The target is pyrroloquinoline quinone biosynthesis protein PqqD, from Planctomycetota.

Target sequence: MNFKKPKKKQKGIITQDIGDEVVLRNADQKTIHVLNTTARIIWDICDGEHTVEDMEHQLRERFSIPDNVNVLDDILNTLNTLSEKGMLEEL

Starting minibinder sequence: SNEEKPEDLGVQEVTVEQVLKLAEDVLGRPPNDDELILLAKALGSLKAMAIEMRMKGKSEKDVEEYIERMKPEVKKWVEEEMKEIERERRLNQ

Predicted structure:
């Protein structure tokens, strides 16, 4: 998948916070998605205004991740999962 | 990140039916709306650990034994969280 500025699906998703994690539920489906702290950060900035590179910068700063550690693949895998599960708007 | 990325990328999928089955085992009754969400989180955590155990070569029997061992801890955690949720709601009346 090639994401430009990922955006949360605007309808049909119910979110509930549990500490640093979040639970996402599609109101039309019987499935629930549990996002850990990192995936939640990615999800929170899926507002259609941030690139994947912006997400990388925020994660590196938040967790003090060294420059030589690959964060980009983790972000893309999370975005691919969210997209496959119907949580992101179509580009 | 690592190139051997498991399905536990920080997003775990559970079904409401799976959560209801856990609720029957842990609570002995259907969950209310708050308990449903708490048990979904607990189930997601259990599934993530199961994936990690399998990656480390643990058998399915080992995974099943882990999950059974954790059910009392899940019950305790849910009960504690419900006390906090109910306390907060009373304070906000």
């Amino acid at each position: 998948m090639n994401f430009k500025k990922p955006k949360k699906k605007q309808k049909g998703i119910i979110t509930q916070d549990i500490g640093d994690e979040v639970v996402l539920r599609n109101a039309d489906q019987k499935t629930i998605h549990v996002l850990n702290t990192t995936a939640r950060i990615i999800w929170d900035i899926c507002d259609g205004e941030h690139t994947v590179e912006d997400m990388e910068h925020q994660l590196r700063e938040r967790f003090s991740i060294p420059d030589n550690v690959n964060v980009l693949d983790d972000i893309l895998n999370t975005l691919n999962t969210l997209s496959e599960k119907g949580m992101l708007e179509e580009l | 990140s690592n190139e051997e990325k498991p399905e536990d990328l920080g997003v775990q999928e559970v079904t409401v039916e799976q959560v209801l089955k856990l609720a029957e085992d842990v609570l002995g009754r259907p969950p209310n709306d708050d308990e449903l969400i708490l048990l979904a989180k607990a189930l997601g955590s259990l599934k993530a650990m199961a994936i990690e155990m399998r990656m480390k070569g643990k058998s399915e029997k080992d995974v099943e034994e882990y999950i059974e061992r954790m059910k009392p801890e899940v019950k305790k955690w849910v009960e504690e969280e419900m006390k906090e949720i109910e306390r907060e709601r009373r304070l906000n009346q």

Every structure and effect reported here comes from computational prediction of the complex, not from measurement.

## Mutant 1

Relative to the starting binder, Glu7Ser with Lys41Asn seems to favor complex formation in the model. In the binder's second helix, Asn41 stays against target Ile18 and trades the lysine's salt bridge with target Glu21 for a hydrogen bond. In the N-terminal loop, Ser7 grazes target Asn36, where Glu7 had no lasting contact. Either change could be responsible, and both are carried forward.

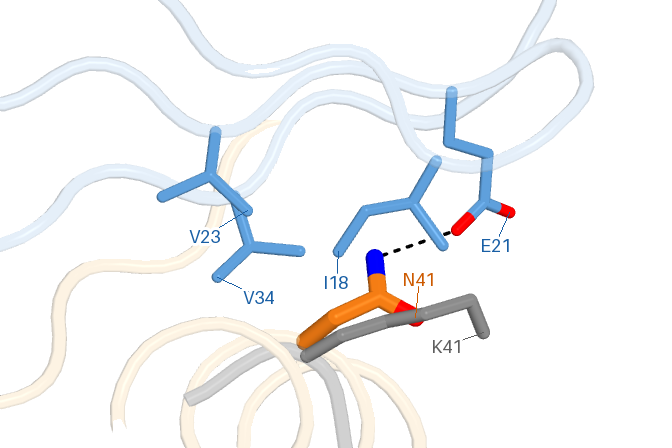
Lys41Asn is shown with target Ile18, Glu21, Val23 and Val34, with the old side chain gray, the new one orange and target residues blue. Only one of the repeated predictions is pictured each time, with dashes for its possible hydrogen bonds; the description keeps to bonds found in a majority of the models.

## Mutant 2

In predictions of the complex, the Glu4Ser, Gln12Val and Thr15Gly mutant binds far less favorably than the best design so far. No reliable pose emerges. Gln12 normally pairs its backbone with target Val34, which valine could also do. Glycine may loosen this binder strand, but the cause is unresolved.

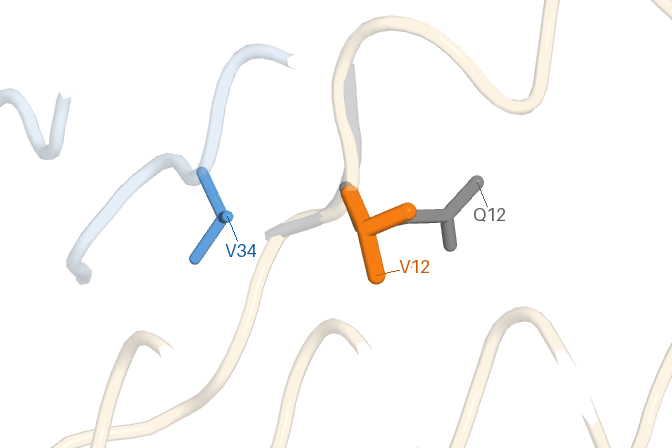
Gln12Val is shown beside target Val34.

## Mutant 3

If the binder takes on Lys5Ile and Pro6Tyr, its predicted engagement with the target stays about the same. Neither loop position had a stable contact before. Ile5 now brushes target Phe63, while Tyr6 lies against target Thr38, Phe63, Ile65, Val69, Val71 and Asp74, hydrogen bonding to the last. These contacts bring no clear gain, and the pair is set aside.

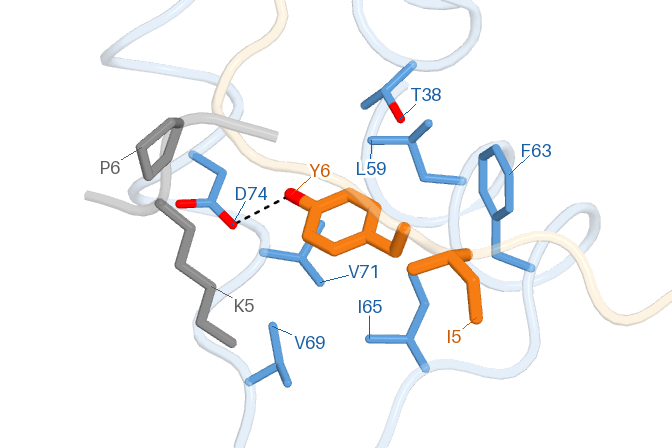
Pro6Tyr and Lys5Ile are shown with target Thr38, Phe63, Ile65 and Asp74, the old binder overlaid on the new pose.

## Mutant 4

Introduce Asn41Val, Ser45Asn and Arg89Lys and what you get is no real shift in predicted binding. Val41 keeps the contact with target Ile18 but loses the hydrogen bond to target Glu21. Asn45, like the serine, only skims that glutamate, and position 89 in the third helix stays out of contact. None is kept.

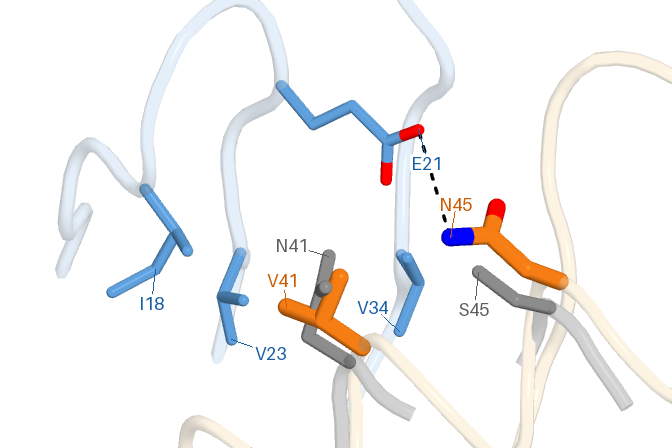
Asn41Val and Ser45Asn are shown near target Ile18 and Glu21.

## Mutant 5

Compared with the best design so far, Glu4Tyr with Val14Ile seems to disfavor the modelled complex. Previously free, position 4 now reaches the target patch around Phe63 and Ile65 and hydrogen bonds to target Asp74. Binder Ser7 gains contacts too. However, Ile14 keeps only the backbone bond to target Ile32 and loses the valine's packing, which may outweigh the loop's gains.

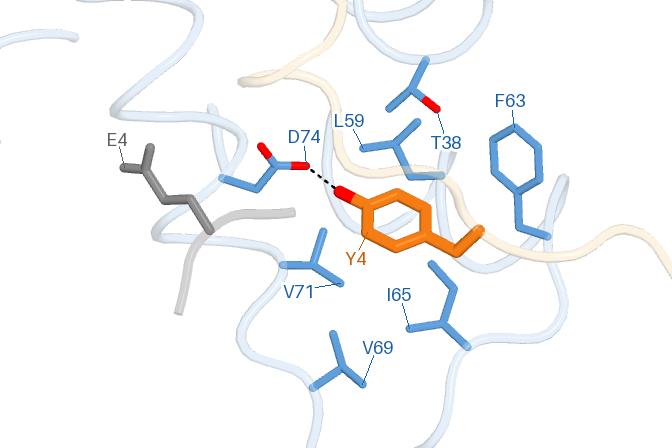
Glu4Tyr is shown with target Thr38, Phe63, Ile65 and Asp74, the old binder overlaid on the new pose.

## Mutant 6

The Ser7Gln, Val11Tyr and Ala40Asp mutant is computed to bind much less favorably than the best design so far. It has no dependable placement. Val11 had rested on target Leu35 and Thr81, and Ala40 on target Ile32. A large ring could crowd the first site, and burying a charge at the second could be costly.

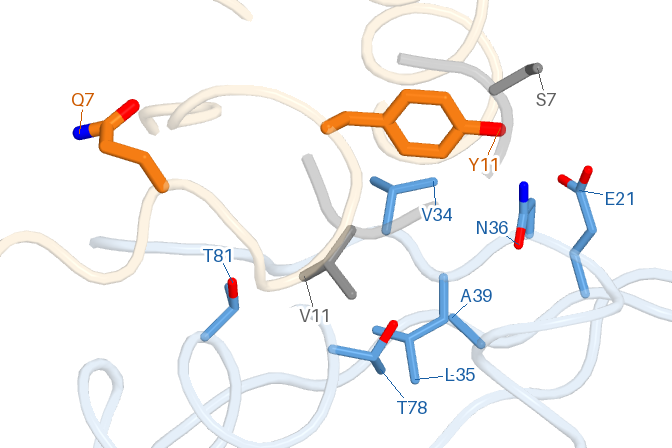
Val11Tyr and Ser7Gln are overlaid on the earlier pose, near target Leu35, Asn36 and Thr81.

## Mutant 7

With Ala40Trp and Asn41Tyr, the binder's engagement is expected to be severely impaired. The old residues fit against the target's strands at Ile32, Ile18 and Glu21. Adjacent aromatics may be too bulky for this face of the helix, though the mutant's pose is too uncertain to confirm that.

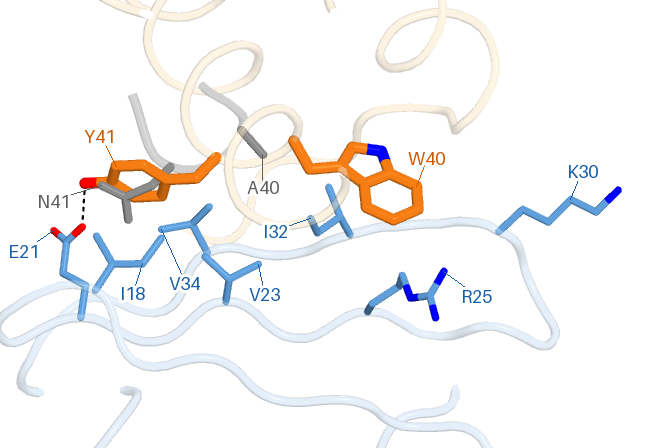
Ala40Trp and Asn41Tyr are shown with target Ile18, Glu21, Val23 and Ile32.

## Mutant 8

Introducing Leu9Tyr and Leu38Phe brings a decline in predicted binding. Loop residue Leu9 had no regular partner, and Tyr9 only just reaches target Thr78. In the second helix, Phe38 gives up most of the leucine's contact with target Ile18, so the rigid ring may fit less well there.

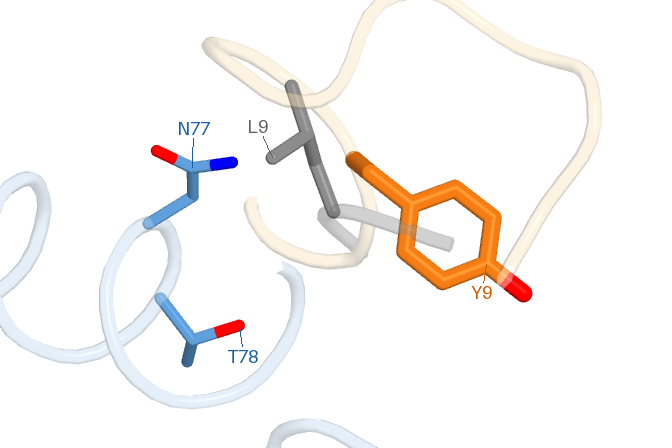
Leu9Tyr is shown near target Asn77 and Thr78.

## Mutant 9

Relative to the best design so far, Lys5Ile, Pro6Tyr and Ser45Asn together are predicted to favor complex formation. Ile5 again brushes target Phe63. Unlike proline, Tyr6 covers target Thr38, Phe63, Ile65 and Val69 and hydrogen bonds to target Asp74, while binder Ser7 gains a backbone hydrogen bond to target Thr38. Asn45 turns a faint contact with target Glu21 into a hydrogen bond.

Only Ser45Asn separates this from mutant 3, so it appears to tip the balance, perhaps through the amide's longer reach. Its value seems to depend on context, since it forms no such bond alongside Val41 in mutant 4. All three changes are carried forward.

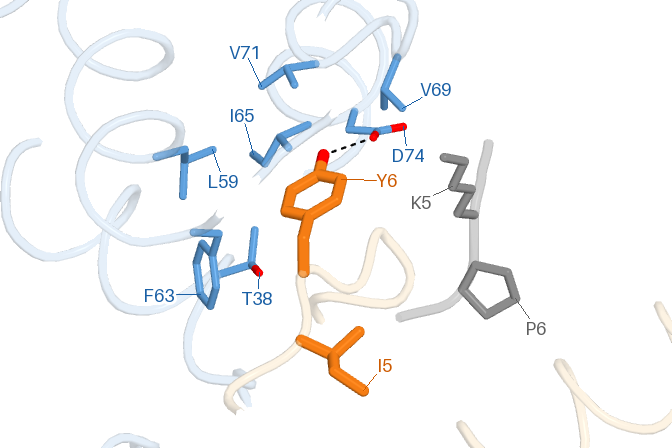
Pro6Tyr and Lys5Ile are shown with target Thr38, Phe63, Val69 and Asp74, the old binder overlaid on the new pose.

## Mutant 10

In the modelled complex, the Gln12Trp and Asn41Ser mutant binds far less favorably than the best design so far. Trp12 retains the backbone bond to target Val34. Ser41 still bonds to target Glu21 but no longer rests on target Ile18. The binder's loop also shifts, gaining bonds to target Ser64 and Asn36 and losing the one to target Thr38. The lost packing may contribute, but neither change is isolated.

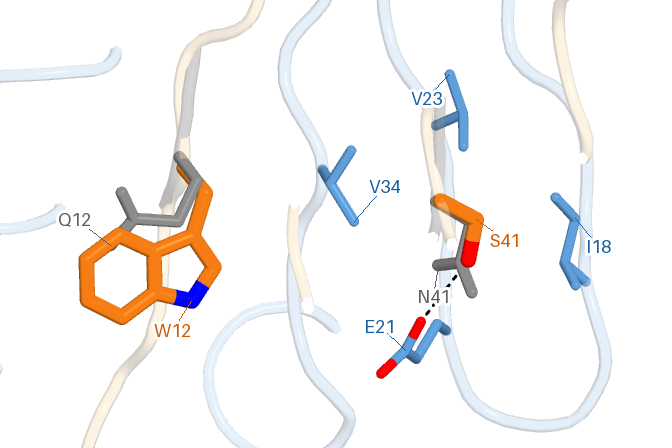
Asn41Ser and Gln12Trp are shown with target Ile18, Glu21 and Val34.

## Mutant 11

If the binder takes on Glu13Thr and Val14Glu, predicted engagement falls sharply, leaving no credible pose. Glu13 had lain against target Thr31 and His33 and formed a salt bridge with target Lys85, while Val14 covered target Ile32. The strand probably suffers from losing a charge pair, from placing an acid against a hydrophobic residue, or both.

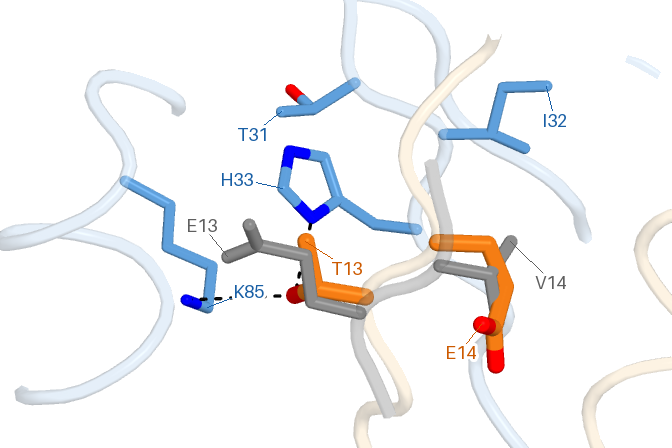
Glu13Thr and Val14Glu are shown with target Thr31, Ile32, His33 and Lys85.

## Mutant 12

Introduce Glu4Leu and Met55Arg and the result is an improvement in computed binding. Leu4 keeps the glutamate's contact with target Phe63 and adds target Thr37, and a nonpolar side chain plausibly suits that aromatic neighbor better. Position 55 in the second helix has no lasting target contact either way. Leu4 is the likelier contributor, though untested alone, and both are carried forward.

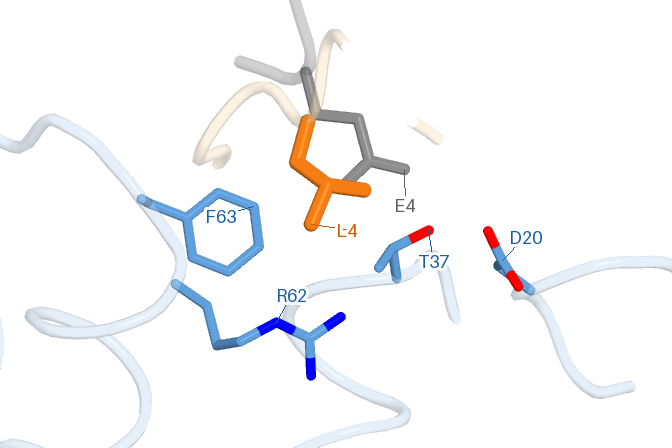
Glu4Leu is shown near target Thr37 and Phe63.

## Mutant 13

Against the best design so far, Ile5Arg with Leu9Arg seems to disfavor complex formation in the prediction. Before and after, position 5 only skims target Thr38 and Phe63, and position 9 skims target Asn36. These loop contacts do not explain the decline.

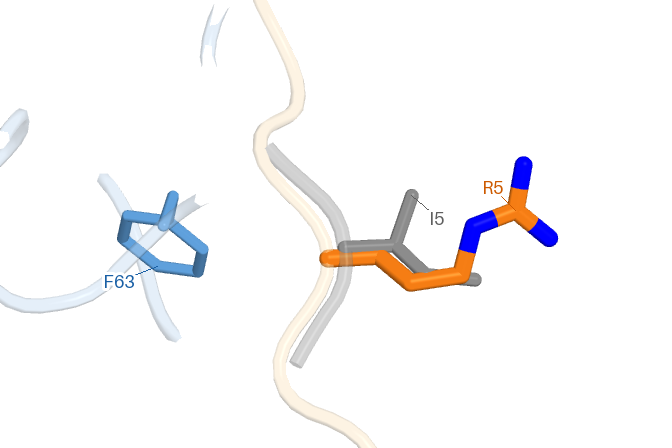
Ile5Arg is shown beside target Phe63.

## Mutant 14

The Asp8Ser and Glu13Lys mutant is modelled as binding far less favorably than the best design so far. Ser8 removes an acid from beside target Asp74, but also loses that contact. Lys13 still lies on target Thr31 and His33, yet now presents a positive charge to target Lys85. Turning that salt bridge into repulsion is the most plausible cost.

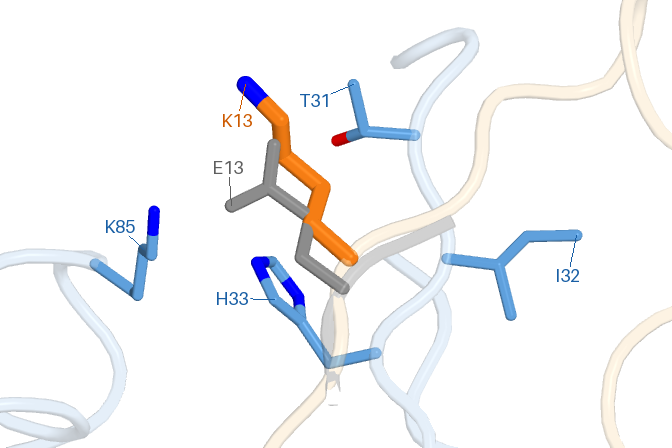
Glu13Lys is shown with target Thr31, His33 and Lys85.

## Mutant 15

Given Gly10Phe and Asn41Gln, the binder is expected to engage the target much more weakly. Phe10 keeps the glycine's backbone bond to target Asn36 and adds packing against target Thr38, Ala39, Ile42, Asp74 and Thr78, while binder Asp8 loses its packing on target Asp74. Gln41 retains the asparagine's partners and adds a bond to the backbone of target Ile18. The contacts do not account for so large a loss, though replacing glycine may strain the entry to the strand.

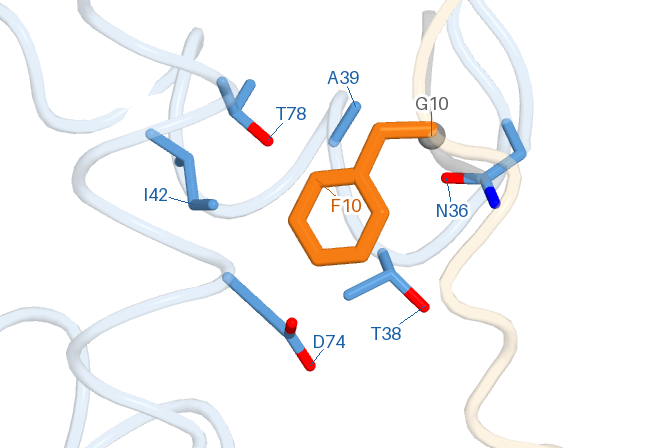
Gly10Phe is shown with target Asn36, Ala39, Ile42 and Thr78.

## Mutant 16

Introducing Tyr6Val and Gly44Asp gives a steep decline in predicted binding and no trustworthy pose. Valine lacks the ring that covered target Phe63 and Ile65 and the hydroxyl that bonded to target Asp74. In the second helix, Gly44 had just grazed target Val34, where a charged side chain may fit poorly.

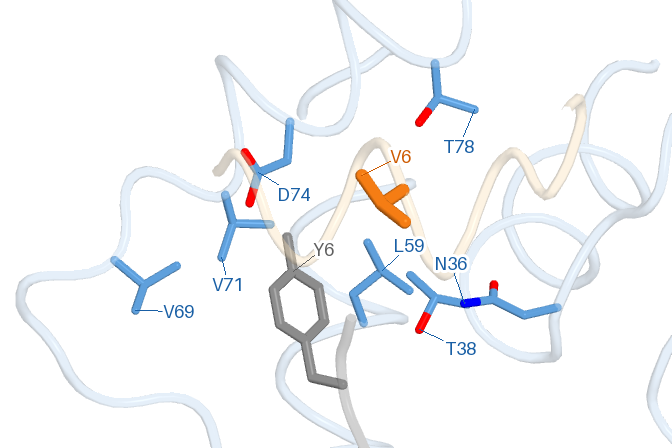
Tyr6Val is overlaid on the earlier pose, near target Thr38, Val69 and Asp74.

## Mutant 17

Relative to the best design so far, Asp8Arg, Gln12Lys and Val16Tyr strongly disfavor the computed complex. Arg8 replaces a like-charge pairing with a salt bridge to target Asp74, and Lys12 keeps the backbone bond to target Val34. In the first helix, Tyr16 retains target Lys30 and adds packing on target Ile32 and a hydrogen bond to target Arg25. These apparently helpful contacts leave the loss unexplained.

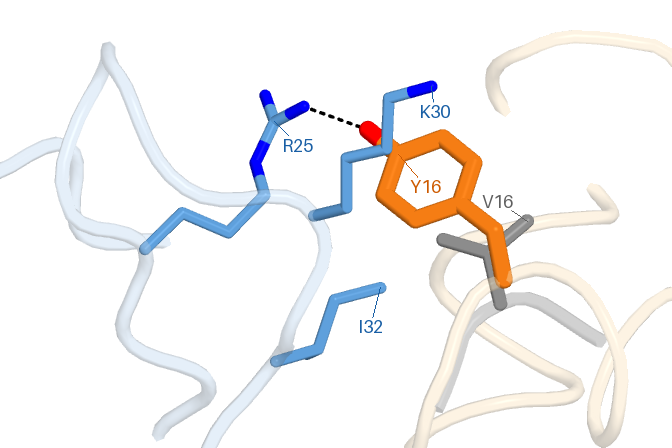
Val16Tyr is shown with target Arg25, Lys30 and Ile32.

## Mutant 18

In the prediction, the Ile5Leu and Ala40Ser mutant binds less favorably than the best design so far. Position 5 remains marginal near target Phe63. Ser40 still sits on target Ile32, where a hydroxyl may be less welcome than the alanine's methyl. Elsewhere, binder Val11 gains packing on target His33 and binder Asp8 loses it on target Asp74, so the cause is uncertain.

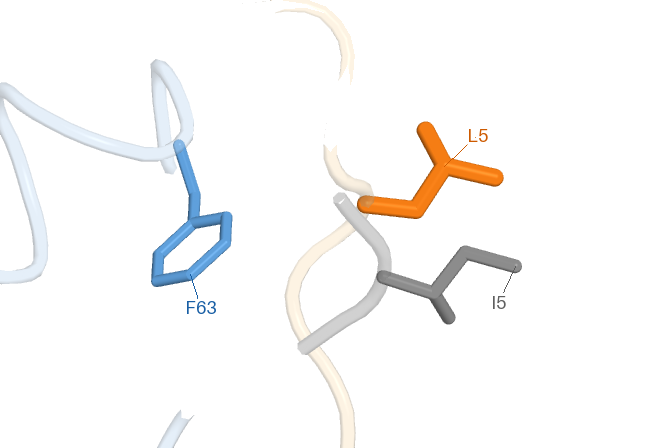
Ile5Leu is shown beside target Phe63.

## Mutant 19

If the binder takes on Ser1Val and Tyr6Glu, its engagement is predicted to be impaired. Position 1 stays out of contact. Glu6 loses the tyrosine's packing and hydrogen bond and hardly meets target Asp74, a fellow acid. The bond from binder Ser7 to target Thr38 also disappears, suggesting that the ring helps hold the loop in place.

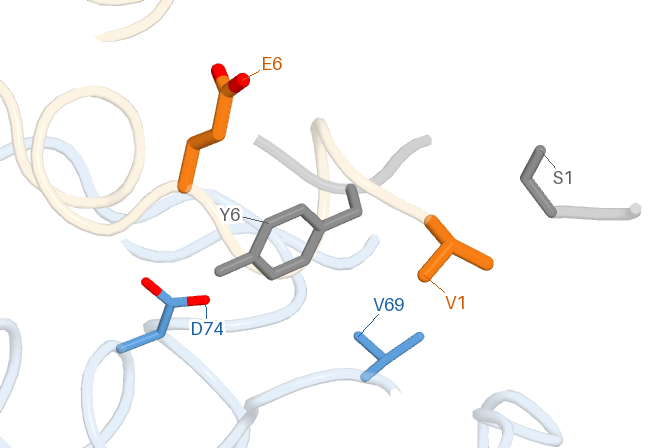
Tyr6Glu and Ser1Val are shown with target Val69 and Asp74, the old binder overlaid on the new pose.

## The resulting design

Mutant 12 is the best overall, with predicted binding far better than that of the start. It carries Glu4Leu, Lys5Ile, Pro6Tyr, Glu7Ser, Lys41Asn, Ser45Asn and Met55Arg.

Final sequence: SNELIYSDLGVQEVTVEQVLKLAEDVLGRPPNDDELILLANALGNLKAMAIEMRRKGKSEKDVEEYIERMKPEVKKWVEEEMKEIERERRLNQ

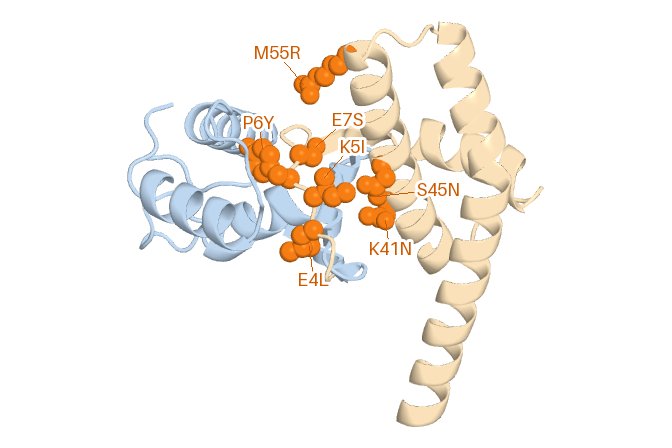
The final complex is shown with the target pale blue, the binder pale orange and side chains that differ from the start as orange spheres.

## What the target wants

The predictions favor a binder whose backbone, from Gly10 to Val16, pairs with the target between Asn36 and Lys30. They favor keeping glycine at 10, valines at 11, 14 and 16, and an acid at 13 facing target Lys85.

On the second helix, the preferred design has hydrophobic Ile37 against target Gln16 and Val23, small nonpolar Ala40 against target Ile32, and asparagines at 41 and 45 bonding to target Glu21. Binder Asn41 and third-helix Trp77 cover target Ile18. In the loop, nonpolar Leu4 and aromatic Tyr6 meet target Phe63, with the tyrosine also bonding to target Asp74.

Although these changes mostly come in combinations, the predictions argue against a positive charge at binder position 13, acids at 6, 14, 40 or 44, and aromatic bulk at 10, 11, 12, 16, 40 or 41. Extra contacts alone do not reliably improve predicted binding.